# A helical minibinder against a Sulfolobaceae DUF4276 family protein

The target is a DUF4276 family protein from Sulfolobaceae, possibly a single domain of it.

Target sequence: MGDRITVALLTEDTYAPAFIEGVIKRLIELKVVNSEIYICKGKDTYRKIQLCTDKMRRIIKNIIDKCDKILIFQDADGRNREEVYEEVRSHLKELNSNVGKKIFIIIFDEEIEEWILHNVHKPSDVLKRTRSYEKYQLPNYLNEVSSERIQNLRSFKDFLCALQELT

Starting binder sequence: QISFEEIFKQFDENLKNLLYFFFQELDDLIEDDDDDGGDPEKTEKKLKNIFEKFKRHMIEVYKQFLREVAENQ

Predicted starting complex, target first:
């Protein structure tokens, strides 16, 4: 594949794109993924988005030809991950042909904080109680993410696969 | 045992993130206004909410910075 890959980050939480970008940079430093991964430049390529809406589909249509990959991050919140995945897919409609090629749907079994505090129910609530955590602080927890500890999480495996998948 | 340089770097990154996403929310307000038919009362409420959230988070980021400086004296 080409040497440079641009990725868009579409998330449920406002500060999640900054956190995920940091995780990508860490993975590059550790040589787990290709050093030529960059955040796709442009409007709507790096943001919170209300998933499963017509707005989501419109935004993706506008950026799909500007970015090599579009990563969509959805919390399952303890629901069945396959059902949540299909819910997101059903709202992509004509864009579904791009799933697995340019569009990658990453499901957290609980929420994105499972990459900080894994194997717990509602890890954000636990972090709030134990560390006075607020969502705007999510990027501050980058150093708490250990790829070795989370390598078996389905969300992290799917994330790595998306970053490494040939297009 | 965090150095002042690291404390300040974290503060700087927090500010950059707050500003970035604040302006992104303002851009969204413009797009949502088109969807809402340009209702001034709805636009004013949304704008107030965006500013109040930004102000609260700015205060919290500043308080976090001051706490870290005090704890690492």
């Amino acid at each position: 594949m080409g040497d440079r890959i641009t990725v868009a980050l579409l998330t449920e939480d406002t500060y999640a794109p900054a956190f995920i970008e940091g995780v990508i940079k860490r993975l590059i430093e550790l040589k787990v993924v290709n050093s030529e991964i960059y955040i796709c430049k442009g409007k709507d390529t790096y943001r919170k988005i209300q998933l499963c809406t017509d707005k989501m589909r419109r935004i993706i249509k506008n950026i799909i030809d500007k970015c090599d990959k579009i990563l969509i991050f959805q919390d399952a919140d303890g629901r069945n991950r396959e059902e949540v995945y299909e819910e997101v897919r059903s709202h992509l409609k004509e864009l579904n042909s791009n799933v697995g090629k340019k569009i990658f749907i990453i499901i957290f079994d609980e929420e994105i904080e499972e990459w900080i505090l894994h194997n717990v129910h509602k890890p954000s609530d636990v972090l709030k109680r134990t560390r006075s955590y607020e969502k705007y602080q999510l990027p501050n927890y980058l150093n708490e993410v250990s790829s070795e500890r989370i390598q078996n999480l389905r969300s992290f495996k799917d994330f790595l696969c998306a970053l490494q998948e040939l297009t | 045992q965090i150095s002042f340089e690291e404390i300040f770097k974290q503060f700087d990154e927090n500010l950059k993130n707050l500003l970035y996403f604040f302006f992104q929310e303002l851009d969204d307000l413009i797009e949502d206004d088109d969807d809402d038919g340009g209702d001034p009362e709805k636009t004013e409420k949304k704008l107030k909410n965006i500013f109040e959230k930004f102000k609260r988070h700015m205060i919290e980021v500043y308080k976090q910075f001051l706490r870290e400086v005090a704890e690492n004296q």

The 73-residue binder meets the target with two helices. On the first, Phe21 rests against the target's Thr14, Tyr15, Pro17 and Tyr46, while Asp28, Glu31 and Asp32 form salt bridges with the target's Arg47, Lys43 and Lys55, respectively. On the second, His57, Glu60 and Val61 gather around the target's Tyr136.

All structures here are computed, and so is every verdict on whether an edit strengthens, weakens or maintains binding; nothing is measured. Each candidate is made from, and compared with, the working design, the best one so far. Edited residues always belong to the binder, and the partners they touch belong to the target.

## Asparagine 17 to glutamine

Asn17, on the first helix, lies against the target's Tyr15. Lengthening it to glutamine is strongly disfavored by the calculation. Gln17 touches Ala18 instead, and new polar contacts elsewhere do not compensate. In this pose, the extra methylene may carry the amide too far to sit against the ring.

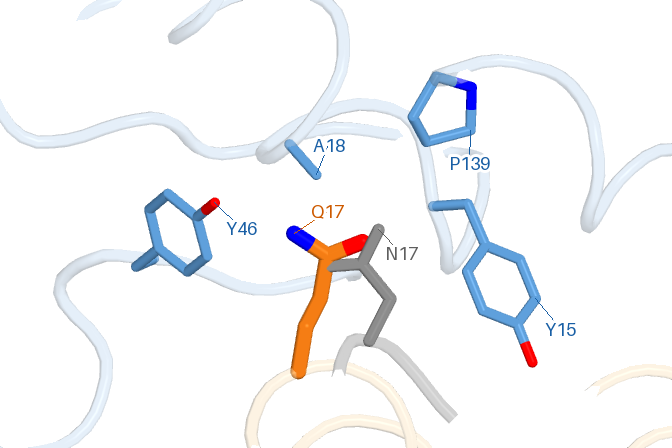
Asparagine 17 to glutamine near the target's Tyr15, Ala18, Tyr46 and Pro139, with the old side chain gray, the new one orange and target residues blue. Only one of the repeated predictions is pictured each time, with dashes for its possible hydrogen bonds; the text goes by what most predictions agree on, which may be fewer bonds.

## Glutamine 24 to methionine

Gln24 hydrogen-bonds to the backbone of the target's Tyr46 and leans on Arg47. The calculation strongly disfavors methionine, and finds no reliable placement for the binder. A thioether cannot donate a hydrogen bond as an amide does, which may matter while this position is paired with the target's backbone.

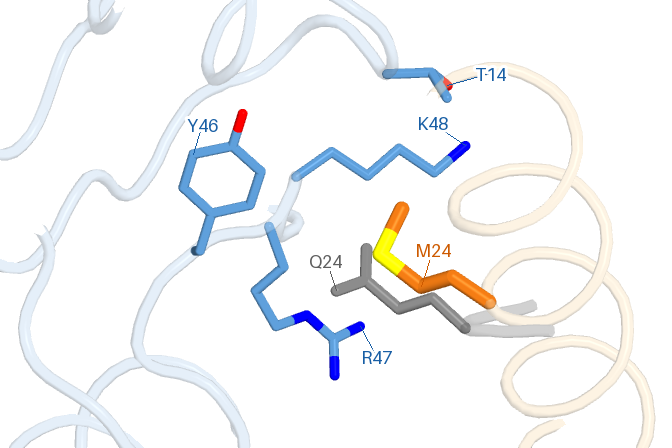
Glutamine 24 to methionine, with the target's Thr14, Tyr46, Arg47 and Lys48.

## Glutamine 10 to asparagine, glutamate 31 to tyrosine, glutamine 64 to serine

Both glutamines only graze the target's Asn140, whereas Glu31 forms a salt bridge with Lys43. The candidate is heavily disfavored, and its pose is uncertain. Losing the charge pair is a plausible cause, but the three edits cannot be separated.

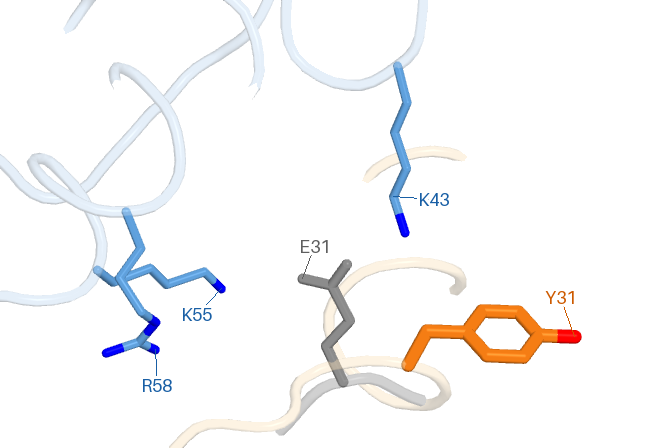
Glutamate 31 to tyrosine, with the target's Lys43, Lys55 and Arg58.

## Aspartate 28 to tyrosine

Asp28 pairs with the target's Arg47. Tyrosine in its place is disfavored by the calculation. The new residue lies against Thr14, Arg47 and Lys48 and hydrogen-bonds to the Lys48 backbone, but the binder shifts. Its Phe21 leaves the target's Pro17 and reaches Tyr136 and Pro139, while its Leu18 and Tyr20 lose the target's Tyr15 and Tyr46. The gains apparently fall short of repaying the lost salt bridge and packing.

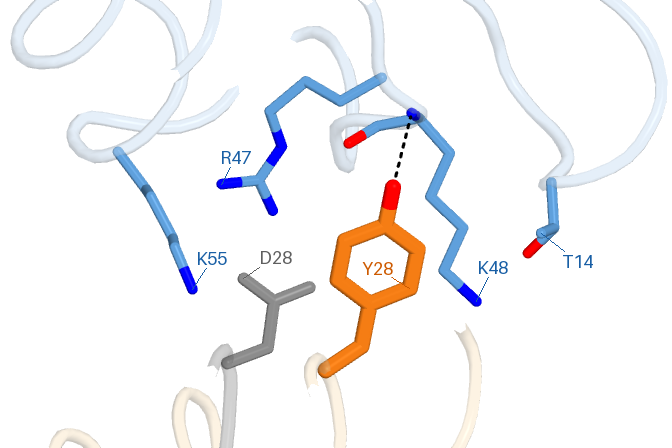
Aspartate 28 to tyrosine, with the target's Thr14, Arg47, Lys48 and Lys55.

## Phenylalanine 21 to tyrosine

Phe21 is nested among the target's Thr14, Tyr15, Pro17 and Tyr46. Adding a hydroxyl to its ring is sharply disfavored, and no dependable pose emerges. The site may lack either room or a hydrogen-bonding partner for a polar tip.

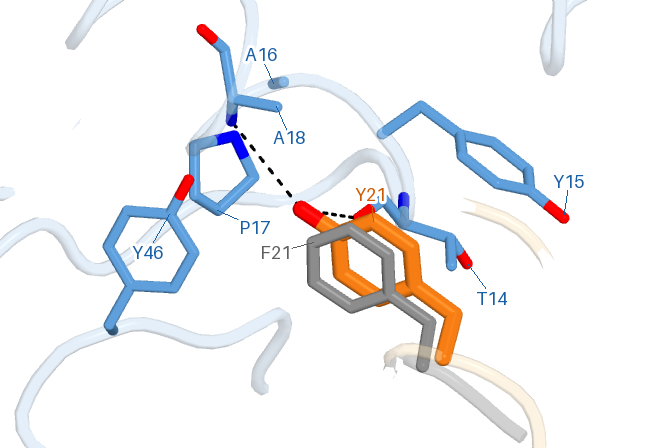
Phenylalanine 21 to tyrosine, with the target's Thr14, Tyr15, Pro17 and Tyr46.

## Histidine 57 to arginine

His57, on the second helix, rests on the target's Tyr136. The calculation comes down heavily against arginine and cannot place the binder with confidence. A compact ring probably fits beside this tyrosine better than a long, charged chain.

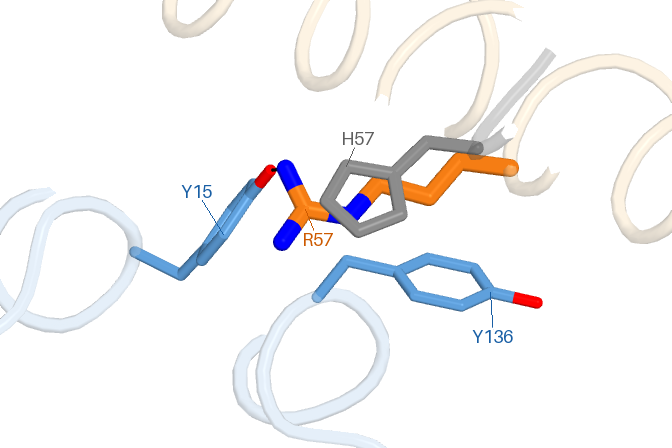
Histidine 57 to arginine, with the target's Tyr15 and Tyr136.

## Aspartate 28 to tyrosine, glutamate 60 to histidine, valine 61 to aspartate

Asp28 holds its salt bridge to the target's Arg47, while Glu60 and Val61 both lie against Tyr136. This combination is favored by the calculation and becomes the working design.

Tyr28 makes the same contacts as it did alone, and the binder again shifts, giving up the same packing on the target's Tyr15, Pro17 and Tyr46. Now, however, His60 lies along Ser132, Glu134 and Tyr136 and hydrogen-bonds to the Ser132 backbone, and Asp61 hydrogen-bonds to Tyr136. On the first helix, Gln24 settles against the target's Thr14, and Glu25 gains a hydrogen bond to Thr14 and a salt bridge to Lys48.

Since Tyr28 alone is disfavored, one or both second-helix edits make the difference, perhaps by anchoring the shifted pose. Histidine also removes a negative charge from beside the target's Glu134.

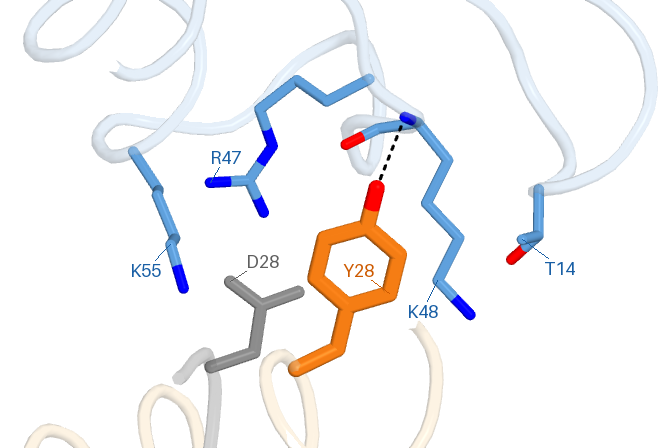
Aspartate 28 to tyrosine, with the target's Thr14, Arg47, Lys48 and Lys55.

## Glutamine 24 to alanine

In the shifted pose, Gln24 rests on the target's Thr14. The calculation is indifferent to alanine, and the working design keeps glutamine. Ala24 hardly reaches Thr14, suggesting that this position contributes little once its hydrogen bond to Tyr46 is gone.

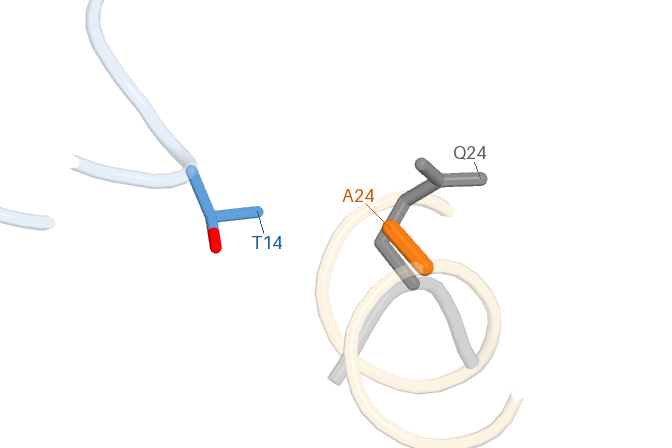
Glutamine 24 to alanine, with the target's Thr14.

## Asparagine 14 to leucine, tyrosine 28 to glutamate, histidine 57 to tyrosine

Asn14 hydrogen-bonds to the target's Asn140, and Tyr28 spans Thr14, Arg47 and Lys48. His57 both touches Tyr136 and shares a backbone hydrogen bond with it. Together the edits are strongly disfavored.

Leu14 finds no lasting partner, and Tyr57 touches Glu134 and Tyr136 without the hydrogen bond. Glu28 keeps the tyrosine's partners and hydrogen-bonds to Thr14, while the binder's Glu25 loses Thr14 and Lys48 and turns to Tyr15. The neighboring carboxylates may compete, though any of the edits could be responsible.

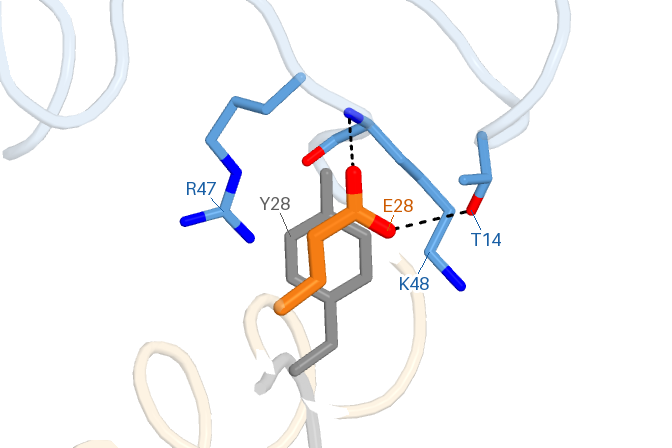
Tyrosine 28 to glutamate, with the target's Thr14, Arg47 and Lys48.

## Asparagine 14 to histidine, aspartate 35 to tryptophan, histidine 60 to serine

Asn14 bonds to the target's Asn140, Asp35 pairs with Lys55, and His60 follows the loop at Ser132 and Glu134 to Tyr136. The candidate is neither favored nor disfavored, and is set aside.

His14 preserves the Asn140 hydrogen bond, Ser60 makes one to Tyr136, and Trp35 merely brushes Arg58. The binder's Tyr20 regains the target's Tyr46, while His57 loses its backbone hydrogen bond. Gains and losses may cancel, but neither Asp35 nor His60 appears indispensable.

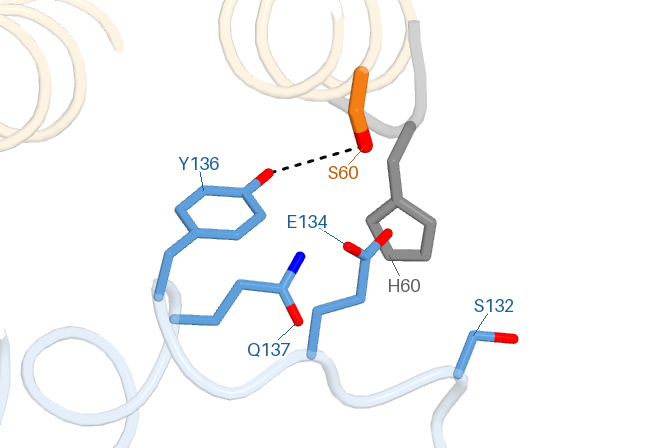
Histidine 60 to serine, with the target's Ser132, Glu134, Tyr136 and Gln137.

## Arginine 67 to serine

Arg67, on the second helix, has no persistent contact with the target. Serine leaves predicted binding about level and is not adopted. It finds no partner either, as fits a position outside the interface.

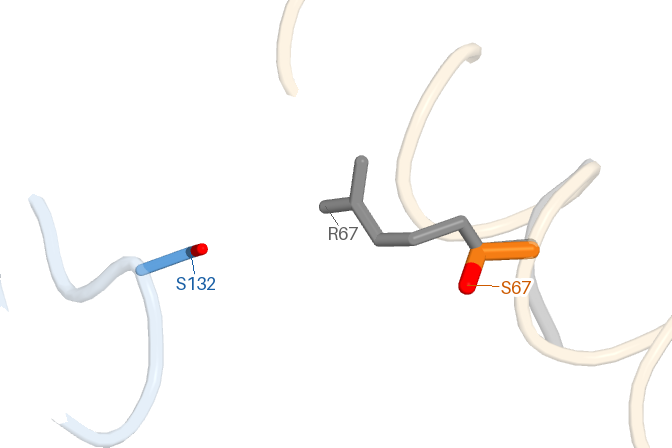
Arginine 67 to serine, with the target's Ser132.

## Glutamate 25 to isoleucine

Glu25 hydrogen-bonds to the target's Thr14 and forms a salt bridge with Lys48. Isoleucine is strongly disfavored by the calculation, which no longer settles on a pose. A branched hydrocarbon can make neither interaction, so the carboxylate is probably an important anchor.

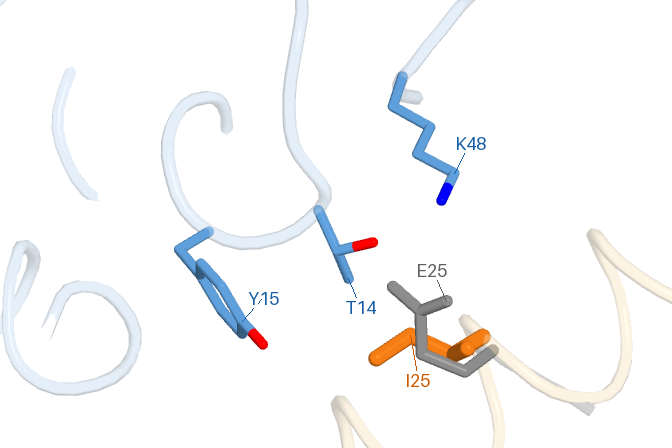
Glutamate 25 to isoleucine, overlaid on the working design's pose, with the target's Thr14, Tyr15 and Lys48.

## Asparagine 14 to leucine, leucine 18 to methionine, aspartate 35 to asparagine

These positions supply a hydrogen bond to the target's Asn140, packing on Tyr136 and a salt bridge to Lys55, respectively. The calculation disfavors the set by a wide margin.

Each replacement only skims its old partner, and the binder's His57 and His60 lose their hydrogen bonds. Because Asp35 has already been replaced without net cost, suspicion falls more on positions 14 and 18, though neither is isolated.

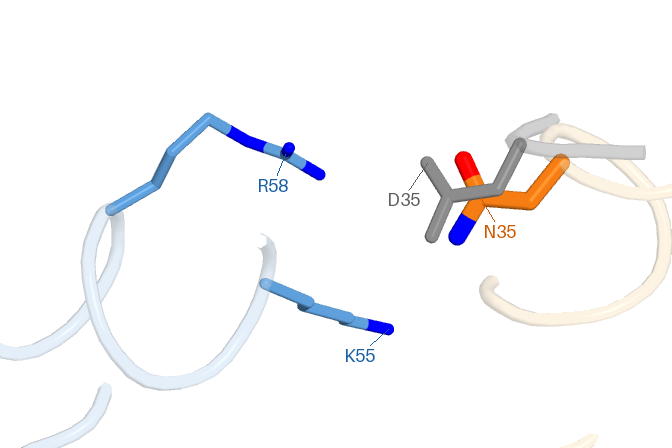
Aspartate 35 to asparagine, with the target's Lys55 and Arg58.

## Leucine 18 to phenylalanine, glutamate 25 to leucine, glutamate 31 to tyrosine

Leu18 rests on the target's Tyr136, and Glu25 holds Thr14 and Lys48. Glu31 now pairs with Arg47 and Lys55, although it lies near the like-charged Asp44. This candidate is heavily disfavored and has no trustworthy pose. Given the isoleucine result, losing Glu25 could be enough, so little can be concluded about the other edits.

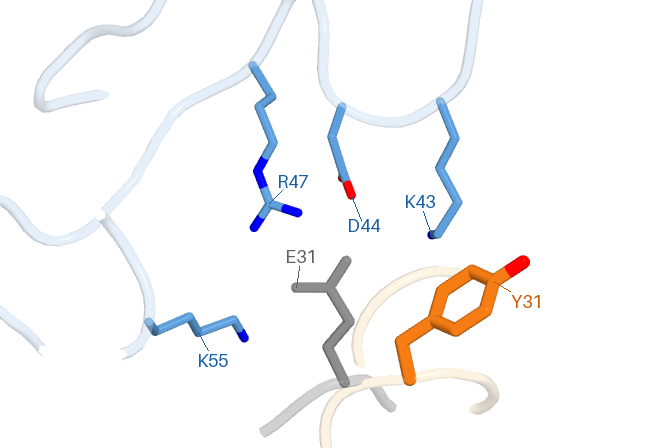
Glutamate 31 to tyrosine, overlaid on the working design's pose, with the target's Lys43, Asp44, Arg47 and Lys55.

## Asparagine 17 to glutamine in the shifted pose

Asn17 now makes only glancing contact with the target's Asn140. Here the calculation favors glutamine, and the edit joins the working design. Gln17 lies against Pro139 and hydrogen-bonds to Asn140. The added length, strongly disfavored when this position sat against Tyr15, seems to be just what closes the gap to its new neighbors.

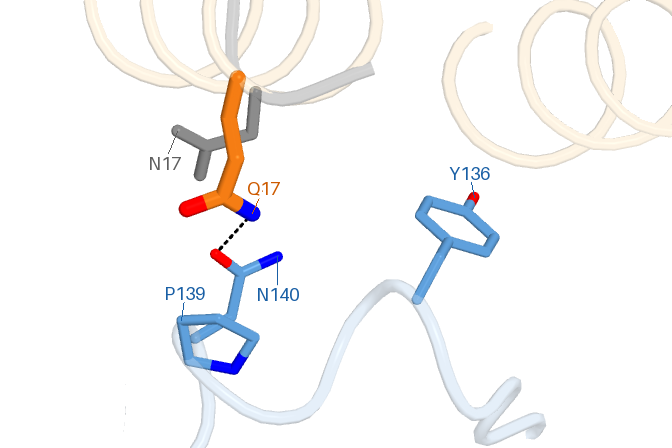
Asparagine 17 to glutamine, with the target's Tyr136, Pro139 and Asn140.

## Asparagine 14 to tyrosine, glutamine 24 to methionine, glutamate 68 to alanine

With Gln17 in place, Asn14 scarcely reaches the target's Asn140. Gln24 lies on Thr14, and Glu68 has no regular partner. The calculation shows no real preference, so the working design stands.

Tyr14 rests against Asn140, Met24 against Thr14, and Ala68 stays clear. Methionine is probably tolerated this time because position 24 no longer has a backbone hydrogen bond to maintain.

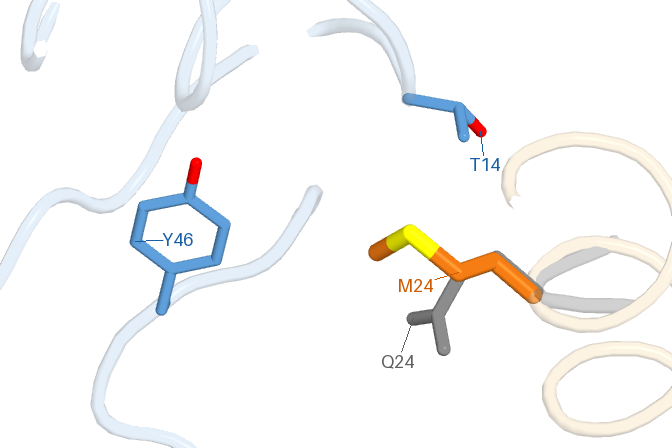
Glutamine 24 to methionine, with the target's Thr14 and Tyr46.

## Phenylalanine 21 to methionine

Phe21 now sits among the target's Thr14, Tyr15 and Pro139. Methionine, though also hydrophobic, is strongly disfavored. It keeps Tyr15 but trades the others for Tyr136, and the binder's Gln17, Glu25 and His57 lose hydrogen bonds, despite gains at Asn14 and His60. The flat, rigid ring may set the spacing on which those polar contacts depend.

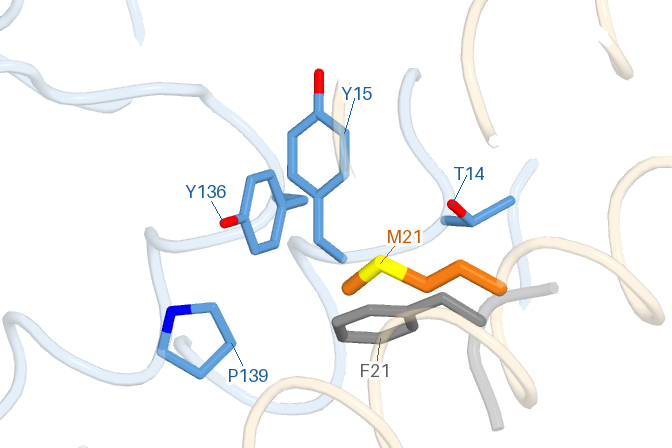
Phenylalanine 21 to methionine, with the target's Thr14, Tyr15, Tyr136 and Pro139.

## Phenylalanine 21 to arginine, histidine 57 to leucine, glutamine 64 to leucine

Phe21 occupies the same site, His57 holds the target's Tyr136, and Gln64 hydrogen-bonds to Gln137. The calculation rates this candidate far below the working design.

Arg21 bonds to the Thr14 backbone but loses Pro139. Neither leucine keeps its predecessor's hydrogen bond, and the binder's Gln17 loses its bond to Asn140, which Gln10 and Asn14 take up. The result fits the earlier sensitivity of positions 21 and 57, without showing which edit costs most.

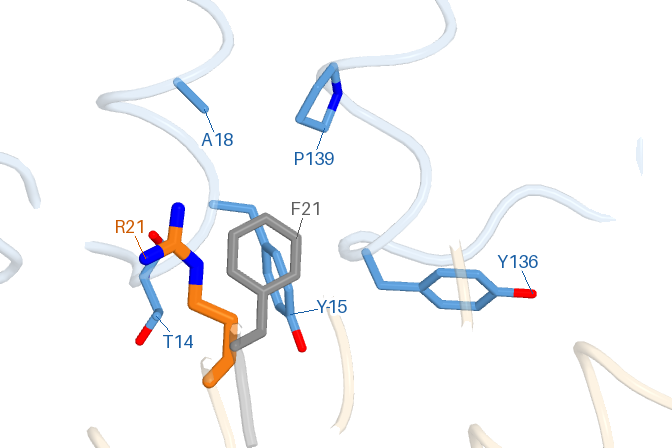
Phenylalanine 21 to arginine, with the target's Thr14, Tyr15, Tyr136 and Pro139.

## The resulting design

The best design carries asparagine 17 to glutamine, aspartate 28 to tyrosine, glutamate 60 to histidine and valine 61 to aspartate. The calculation strongly favors it over the start and is confident of its interface.

Its sequence: QISFEEIFKQFDENLKQLLYFFFQELDYLIEDDDDDGGDPEKTEKKLKNIFEKFKRHMIHDYKQFLREVAENQ

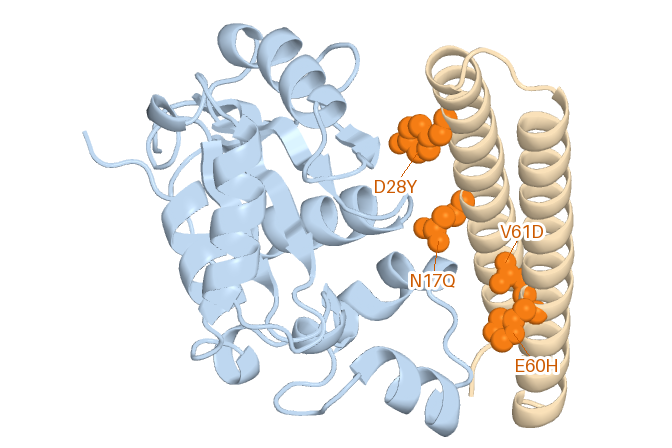
The whole final complex, with the target pale blue, the binder pale orange and side chains that differ from the start as orange spheres.

## What this target wants from a binder

On the first helix, the predictions favor phenylalanine at 21, seated against the target's Thr14, Tyr15 and Pro139; a hydroxylated ring or a flexible chain fares much worse. In the shifted pose they favor glutamine at 17, long enough to reach Asn140, and glutamate at 25 for Thr14 and Lys48. Tyrosine at 28 covers Arg47 and Lys48, but belongs to a favored design only alongside the second-helix edits. The binder's Glu31, Asp32 and Asp35 complement the target's Lys55, though Asp35 appears replaceable.

Around the target's Tyr136, the predictions favor keeping the binder's Leu18 and His57, with hydrogen-bonding side chains at 60 and 61, here histidine and aspartate. Gln64 adds a bond to the target's Gln137. Binder positions 24, 67 and 68 appear permissive in this pose.

The edits to avoid are replacements of Phe21, hydrocarbon side chains at 25 and arginine at 57. Leucine at 14 and tyrosine at 31 are suspect, but appear only in combinations. As positions 17 and 24 show, these predicted preferences depend on the pose, so an edit deserves another look whenever the binder shifts.